# Mutating a nanobody against an Acinetobacter CinA family protein

The target, a CinA family protein from Acinetobacter indicus, possibly a single domain of it: MNKCCQLLAKKKLKVTFIESASAGYLAYRFSLNKNSGDILNGSLVCYDANLKVSILKISKKFLEKYSLESAEVTEQLVLKAKQIIDSDIFVGCTGWLCCIKILKIELS

The starting nanobody: QVQLVESGGGSVQAGGSLRLSCVASGDTEYIDVMGWFRQAPGKEREGVAALNRNTRRTYYADSVKGRFTVSLDNAKNTVYLQMNSLKPEDTALYYCAATEIAIDYPLRPEPYDYWGQGTQVTVSA

Structure prediction before any mutation:
């Protein structure tokens, strides 16, 4: 992980975590890196399902259709967060699964 | 359940303009993206324009950039497609679509859960 954090800092890329059952553990572990001040944008912990609805606007119908730890929910954590948070990289995690969404580094 | 109703289609000569409307009703609170698609006879349905309700970001197919404008009236749950400088190749059945999920490529039809019946646009030479 240290080499990844050094590369992110060199490229001036910001990472945001969207966590559920991990309860901020991933962002905490990431923050221990000495480059974290340059690369860690922040974290959003949507532990309870109501926070996924109220903060990220994931519909209740969607959460009833898919398991809260499903790939579908994990992906929507990231994509919905992308709509309200400015970051280069998003990492979503629902305990069983993590989804990484890298926003395009390309200029246009 | 979300219902989508298009209106504003019709016949026009090349170079003319039309404004399409799509009214959303039902459980509209969680609609994330609304889009316009079209299907000409013998062709596949293609994305024309889309708008994200939360970010207000708009997306356009290359073939319509500069000529078409998508806009939203949130109070009326209505998305519009202003079509200017119409060409015969714009002739198609135009559909409104909506989805509650966030999507990366809003001009792709597969992620859309709700579709209107369509409104015909005919552009004569």
């Amino acid at each position: 992980m240290n080499k990844c954090c050094q590369l992110l800092a060199k490229k001036k890329l910001k990472v945001t975590f969207i966590e559920s059952a991990s309860a901020g553990y991933l962002a905490y572990r990431f923050s221990l890196n000495k480059n974290s001040g340059d690369i860690l944008n922040g974290s959003l912990v949507c532990y309870d399902a109501n926070l996924k609805v109220s903060i990220l606007k994931i519909s209740k119908k969607f959460l009833e259709k898919y398991s809260l730890e499903s790939a579908e929910v994990t992906e929507q954590l990231v994509l919905k967060a992308k709509q309200i948070i400015d970051s280069d990289i998003f990492v979503g995690c629902t305990g069983w699964l993590c989804c990484i969404k890298i926003l395009k580094i390309e200029l246009s | 359940q979300v219902q989508l109703v298009e209106s504003g289609g019709g016949s026009v000569q090349a170079g003319g303009s039309l404004r399409l409307s799509c009214v959303a009703s039902g459980d509209t609170e969680y609609i994330d993206v609304m889009g316009w698609f079209r299907q000409a006879p013998g062709k596949e349905r293609e994305g024309v324009a889309a708008l994200n309700r939360n970010t207000r970001r708009t997306y356009y197919a290359d073939s319509v950039k500069g000529r078409f404008t998508v806009s939203l009236d949130n109070a009326k749950n209505t998305v519009y497609l202003q079509m200017n400088s119409l060409k015969p190749e714009d002739t198609a059945l135009y559909y409104c679509a909506a989805t509650e999920i966030a999507i990366d490529y809003p001009l792709r039809p597969e992620p859309y859960d709700y579709w209107g019946q369509g409104t015909q646009v005919t552009v004569s030479a």

The site comprises target helix residues Val53, Lys61, Phe62, Gln76, Leu79, Lys80, Lys82, Gln83 and Ile84, with loop residues Lys57, Ile58 and Ser59. The nanobody meets it through its three binding loops, CDR1, CDR2 and CDR3. Numbering runs sequentially along each chain, without an antibody scheme.

All structures and binding effects here come from a prediction model, not from laboratory measurement. Each round mutates the incumbent, the best nanobody so far, and is judged against it.

## Round 1: p.Ala102Pro

Ala102, in CDR3, lies against target Leu79 and Lys80 and hydrogen-bonds through its backbone to Gln76. Substituting proline brings a large predicted loss. The model cannot place the variant confidently. Proline adds bulk, restricts the backbone and lacks an amide hydrogen, any of which could disturb a close fit.

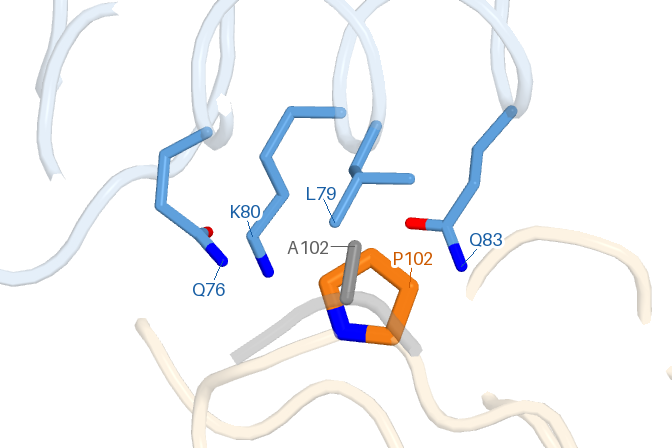
p.Ala102Pro beside target Gln76, Leu79, Lys80 and Gln83, with the old side chain gray, the new one orange and target residues blue. Throughout, dashed lines are the polar contacts of just the one model drawn; the text follows the consensus of the predictions, so the two can differ.

## Round 2: p.Glu100Gly

Glu100, also in CDR3, hydrogen-bonds to target Ser59 and, through its backbone, to Lys80. With glycine here, the nanobody is far less likely to bind, by the model. No reliable pose emerges. Removing the side chain probably costs the Ser59 bond and loosens the loop.

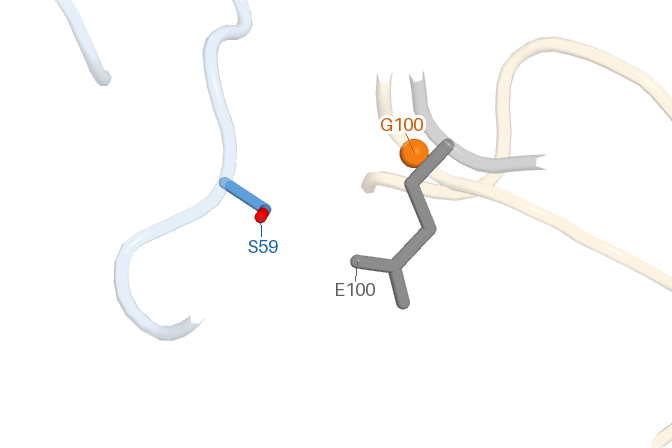
p.Glu100Gly with target Ser59.

## Round 3: p.Tyr30Phe

Tyr30, in CDR1, rests on target Val53 and Ser59. Phenylalanine, the same ring without the hydroxyl, is predicted to boost binding and is carried forward. Phe30 keeps those contacts and adds target Lys57 and Ile58, suggesting that a wholly nonpolar ring settles more closely against this loop.

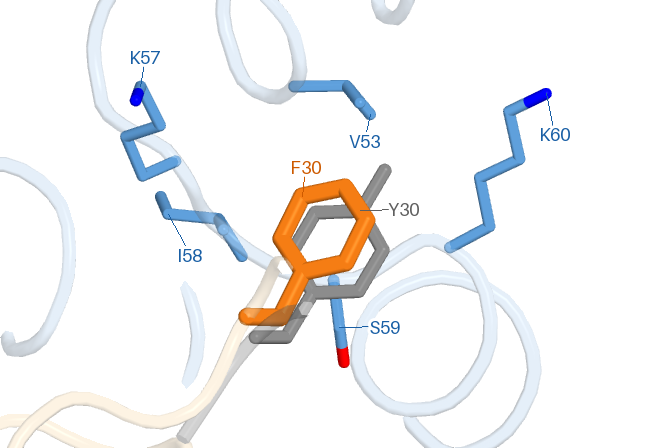
p.Tyr30Phe among target Val53, Lys57, Ile58, Ser59 and Lys60.

## Round 4: p.Glu100Asp

In the new incumbent, Glu100 retains its bonds to target Ser59 and Lys80 and forms a salt bridge with Lys61. Shortening it to aspartate leaves predicted binding about level, so the incumbent stays. Asp100 keeps only the backbone bond to Lys80, which suggests that the other links are not essential.

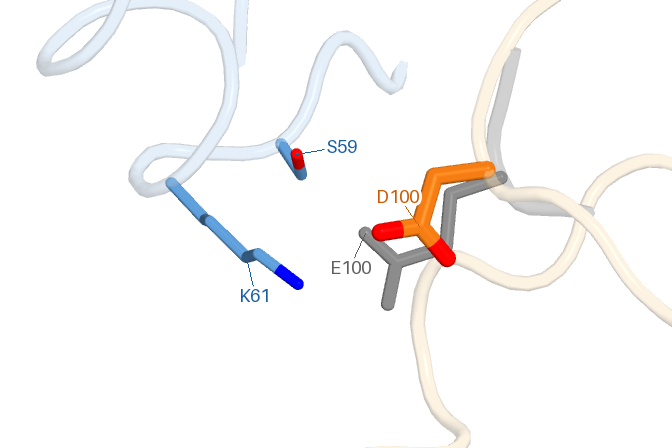
p.Glu100Asp with target Ser59 and Lys61.

## Round 5: p.Asp32Thr, p.Asn54Tyr and p.Thr55Asp

Asp32, in CDR1, pairs with the charge of target Lys80 and hydrogen-bonds to Gln83. In CDR2, Asn54 also bonds to Gln83, and Thr55 leans on it. The triple mutant scores below the incumbent.

Thr32 offers Lys80 only a hydrogen bond, Tyr54 lies against Gln83, and Asp55 has no stable contact. Losing the salt bridge is a plausible cause, but the mutations cannot be separated.

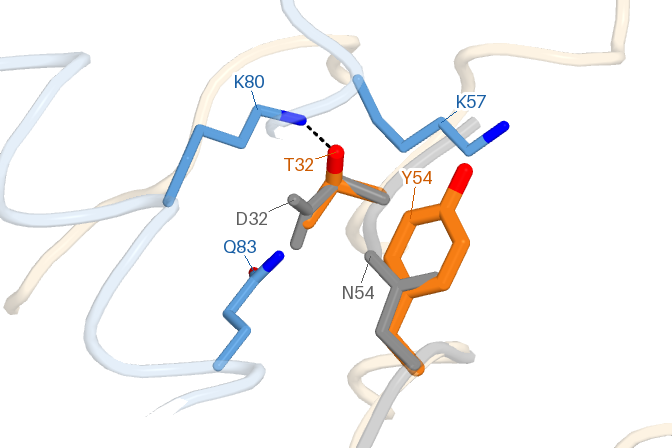
p.Asp32Thr and p.Asn54Tyr with target Lys57, Lys80 and Gln83.

## Round 6: p.Phe30Tyr, p.Asn54Tyr and p.Glu100Ile

Phe30 covers target Val53 and the Lys57–Ser59 loop, Asn54 bonds to Gln83, and Glu100 engages Ser59, Lys61 and Lys80. Replacing all three is predicted to diminish binding sharply. The pose becomes uncertain. Restoring Tyr30 undoes an earlier predicted gain, and isoleucine cannot make an acid's polar contacts, though each mutation's share is unknown.

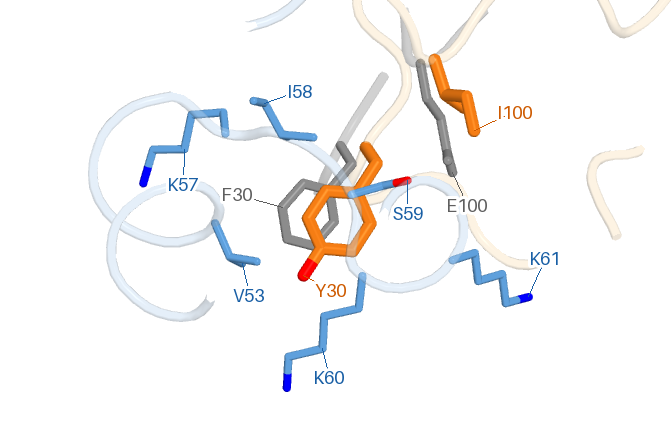
p.Phe30Tyr and p.Glu100Ile with target Val53, Lys57, Ile58, Ser59, Lys60 and Lys61.

## Round 7: p.Ala102Glu

Glutamate replaces the small Ala102, which sits against target Leu79 and Lys80 with its backbone bonded to Gln76. The variant scores far below the incumbent and has no dependable placement. An acid near lysine can look attractive, but this result and the proline one together suggest there is too little room.

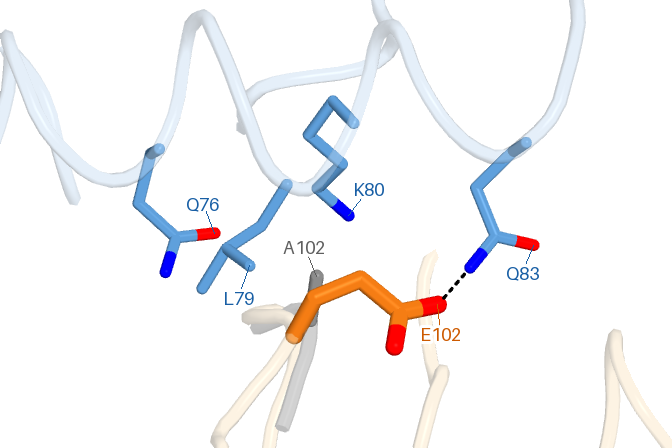
p.Ala102Glu beside target Gln76, Leu79, Lys80 and Gln83.

## Round 8: p.Tyr114Asp

Tyr114, at the end of CDR3, hydrogen-bonds to target Lys61. Aspartate makes little difference to predicted binding and is not kept. Asp114 has no lasting target contact, so the tyrosine's bond appears dispensable.

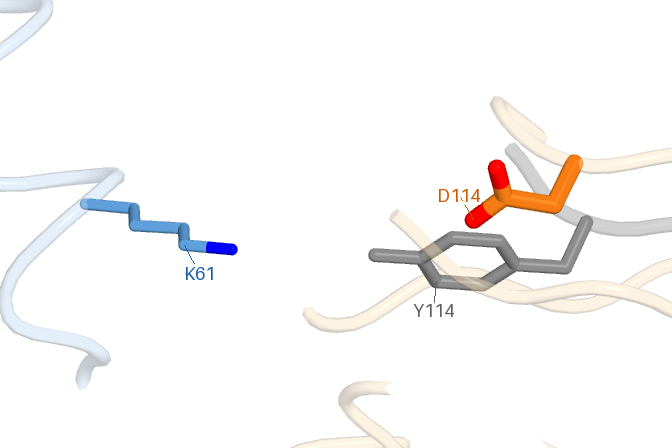
p.Tyr114Asp with target Lys61.

## Round 9: p.Phe30Ser and p.Asp32Gln

Both mutations fall in CDR1, where Phe30 rests on target Val53 and the Lys57–Ser59 loop while Asp32 holds Lys80 and Gln83. The result is a large predicted loss, with no trustworthy pose. Serine gives up the ring's surface and glutamine the negative charge, and either or both could be responsible.

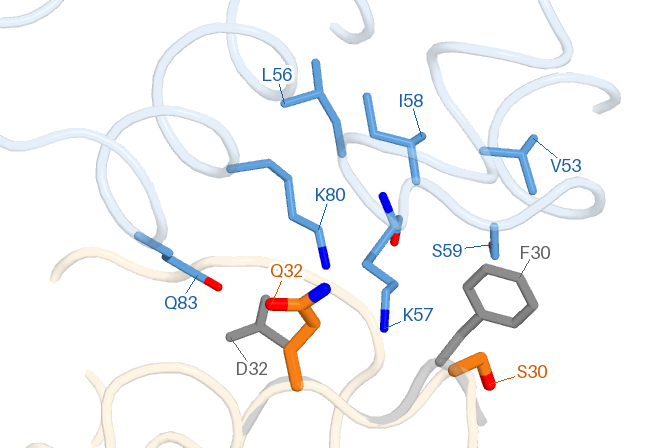
p.Phe30Ser and p.Asp32Gln, laid onto the earlier design's pose, with target Val53, Leu56, Lys57, Ile58, Ser59, Lys80 and Gln83.

## Round 10: p.Asn52Leu

Asn52, in CDR2, only grazes target Gln83. The leucine variant is less likely to bind, by the model. Leu52 does pack against Gln83, so added contact is not enough. Perhaps this spot suits a smaller, polar group able to pair with the glutamine's amide.

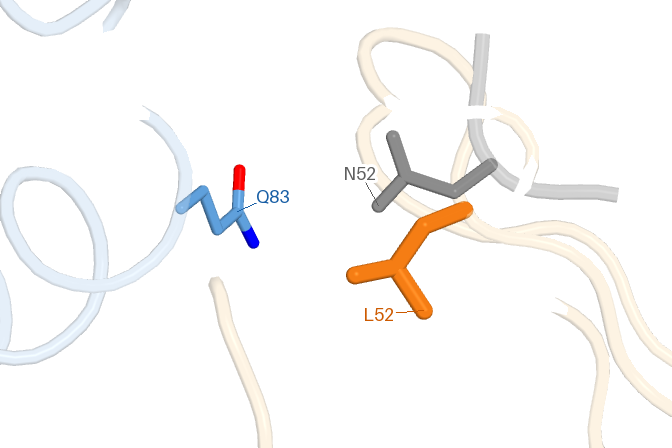
p.Asn52Leu with target Gln83.

## Round 11: p.Thr55Asn, p.Ala102Val and p.Asp104Leu

Thr55 leans on target Gln83, and Ala102 fits against Gln76, Leu79 and Lys80. In this prediction, CDR3's Asp104 merely brushes target Leu79 and Lys104. Together the mutations score far below the incumbent, and the model finds no convincing arrangement. Crowding by branched Val102 would match earlier rounds, but the other mutations may contribute.

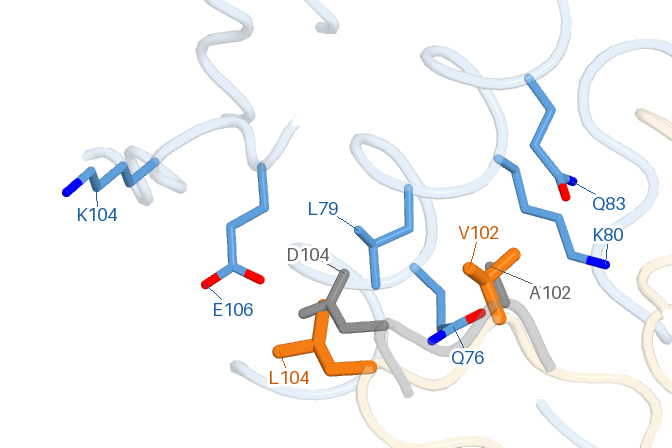
p.Ala102Val and p.Asp104Leu with target Gln76, Leu79, Lys80, Gln83, Lys104 and Glu106.

## Round 12: p.Thr55Gln and p.Tyr114Trp

Larger residues replace Thr55, which touches target Gln83, and Tyr114, which bonds to Lys61. The pair is predicted to diminish binding. Gln55 still rests on Gln83, while Trp114 scarcely reaches Lys61. Since that bond seemed dispensable in round 8, the contacts do not explain the loss.

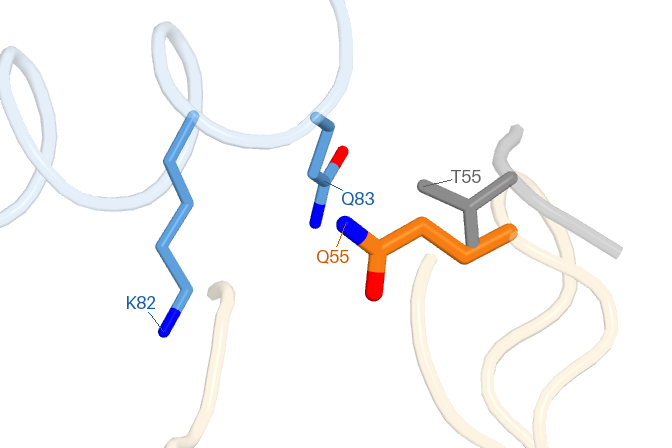
p.Thr55Gln with target Lys82 and Gln83.

## Round 13: p.Asn54Val, p.Glu100Asp and p.Tyr114Asp

Asn54 bonds to target Gln83, Glu100 to Ser59, Lys61 and Lys80, and Tyr114 to Lys61. The combination yields a predicted gain and becomes the incumbent.

Val54 packs against Gln83, and the nanobody's Asn52 now hydrogen-bonds to that residue. Asp100 touches and bonds to target Ser59 while keeping the backbone link to Lys80, and Asp114 makes no persistent contact. Each aspartate was neutral alone, which hints at valine, but Val54 is not tested alone and the three may cooperate.

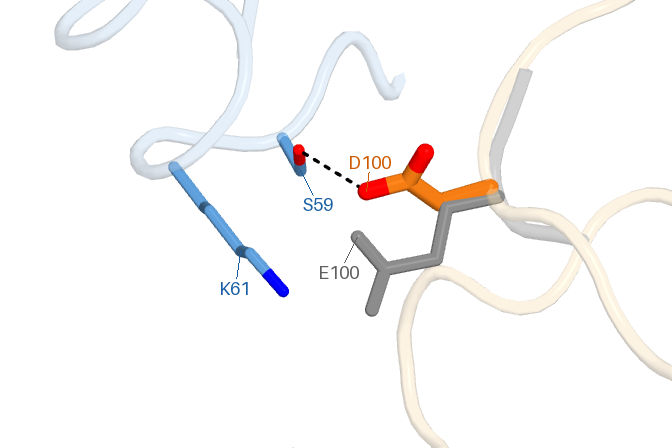
p.Glu100Asp with target Ser59 and Lys61.

## Round 14: p.Asp104Glu

Here the nanobody's Asp104 forms salt bridges with target Lys82 and Lys101. The longer glutamate scores about level with the incumbent and is not adopted. Glu104 keeps target Lys101 and packs on Leu79, but loses Lys82 and approaches the like-charged Glu75. These effects may cancel.

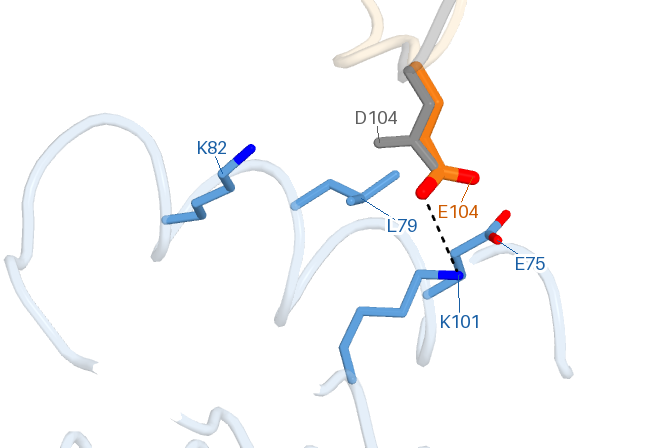
p.Asp104Glu with target Glu75, Leu79, Lys82 and Lys101.

## Round 15: p.Ile101Leu and p.Ile103Thr

In CDR3, Ile101 lies against target Phe62 and Gln76, while Ile103 has no regular partner. The double mutant is more likely to bind, by the model, and takes over as incumbent.

Leu101 touches the same residues, and Thr103 just reaches target Leu79. Leucine may fit Phe62 better, or threonine may suit a position with little to pack against. Neither mutation is isolated.

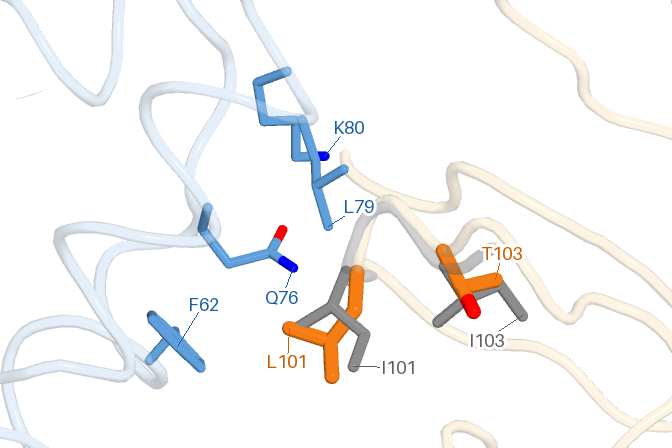
p.Ile101Leu and p.Ile103Thr with target Phe62, Gln76, Leu79 and Lys80.

## Round 16: p.Asp114Lys

Asp114 makes only glancing contact with target Lys61. Reversing its charge leaves predicted binding essentially unchanged, and the incumbent stands. Lys114 has no steady partner, again suggesting that this position is peripheral.

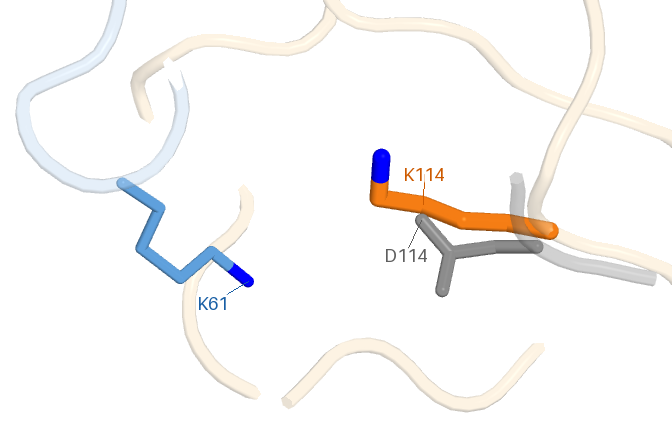
p.Asp114Lys with target Lys61.

## Round 17: p.Arg57Glu, p.Ala102Ser and p.Asp114Glu

The nanobody's Arg57, in CDR2, has no stable target contact. Ala102 sits against target Gln76, Leu79 and Lys80, and Asp114 grazes Lys61. This set brings a large predicted loss.

Yet the contacts look richer. Ser102 keeps alanine's contacts and adds hydrogen bonds to target Gln83 and the Leu79 backbone. Glu114, Asp100 and Asp113 all form salt bridges with target Lys61, while Glu57 stays unengaged. The contacts do not explain the outcome. Even serine may fit poorly at position 102, but the other mutations could be responsible.

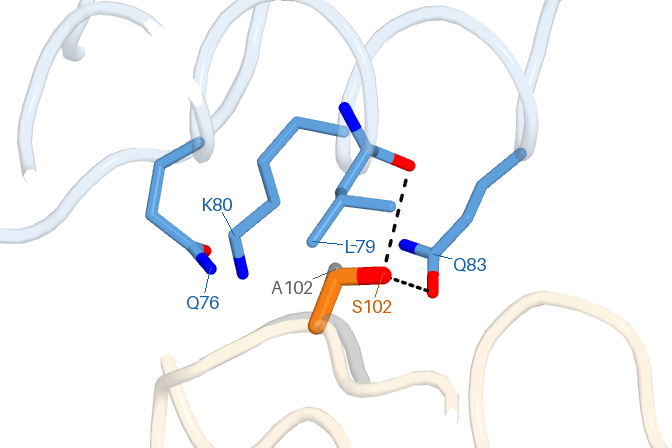
p.Ala102Ser beside target Gln76, Leu79, Lys80 and Gln83.

## The resulting nanobody

The best design overall comes from round 15 and carries p.Tyr30Phe, p.Asn54Val, p.Glu100Asp, p.Ile101Leu, p.Ile103Thr and p.Tyr114Asp. It scores far above the start, with a moderately confident predicted interface.

Its sequence: QVQLVESGGGSVQAGGSLRLSCVASGDTEFIDVMGWFRQAPGKEREGVAALNRVTRRTYYADSVKGRFTVSLDNAKNTVYLQMNSLKPEDTALYYCAATDLATDYPLRPEPYDDWGQGTQVTVSA

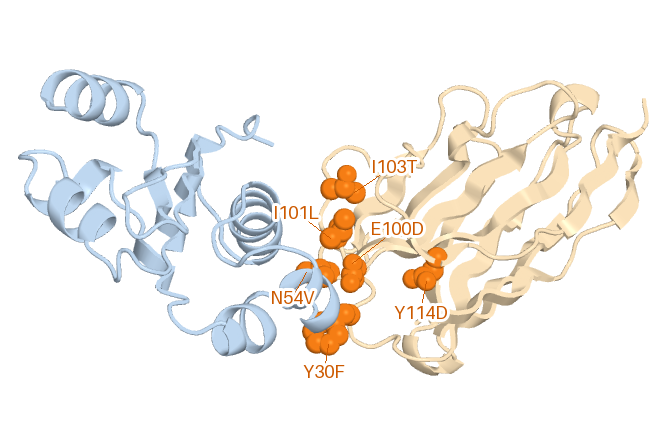
The whole final complex, with the target pale blue, the nanobody pale orange and side chains that differ from the start as orange spheres.

## What this target wants from a binder

The predictions favor a nonpolar ring at nanobody position 30, against target Val53 and the Lys57–Ser59 loop. They also favor a close CDR3 fit, with either acid at 100 near target Ser59, a hydrophobic residue such as leucine at 101 on Phe62, and alanine at 102 against Leu79 and Lys80.

Around target Gln83, the favored design combines hydrogen bonds from Asp32 and Asn52 with packing from Val54 and Thr55. Its Asp32 and Asp104 pair with target Lys80 and Lys82, although the need for those charges is not tested alone. Position 114 tolerates tyrosine or either charge.

The predictions argue against glycine at 100, leucine at 52 and enlarging Ala102, most directly with proline or glutamate. Extra contacts, including salt bridges to target Lys61, do not by themselves signal stronger predicted binding.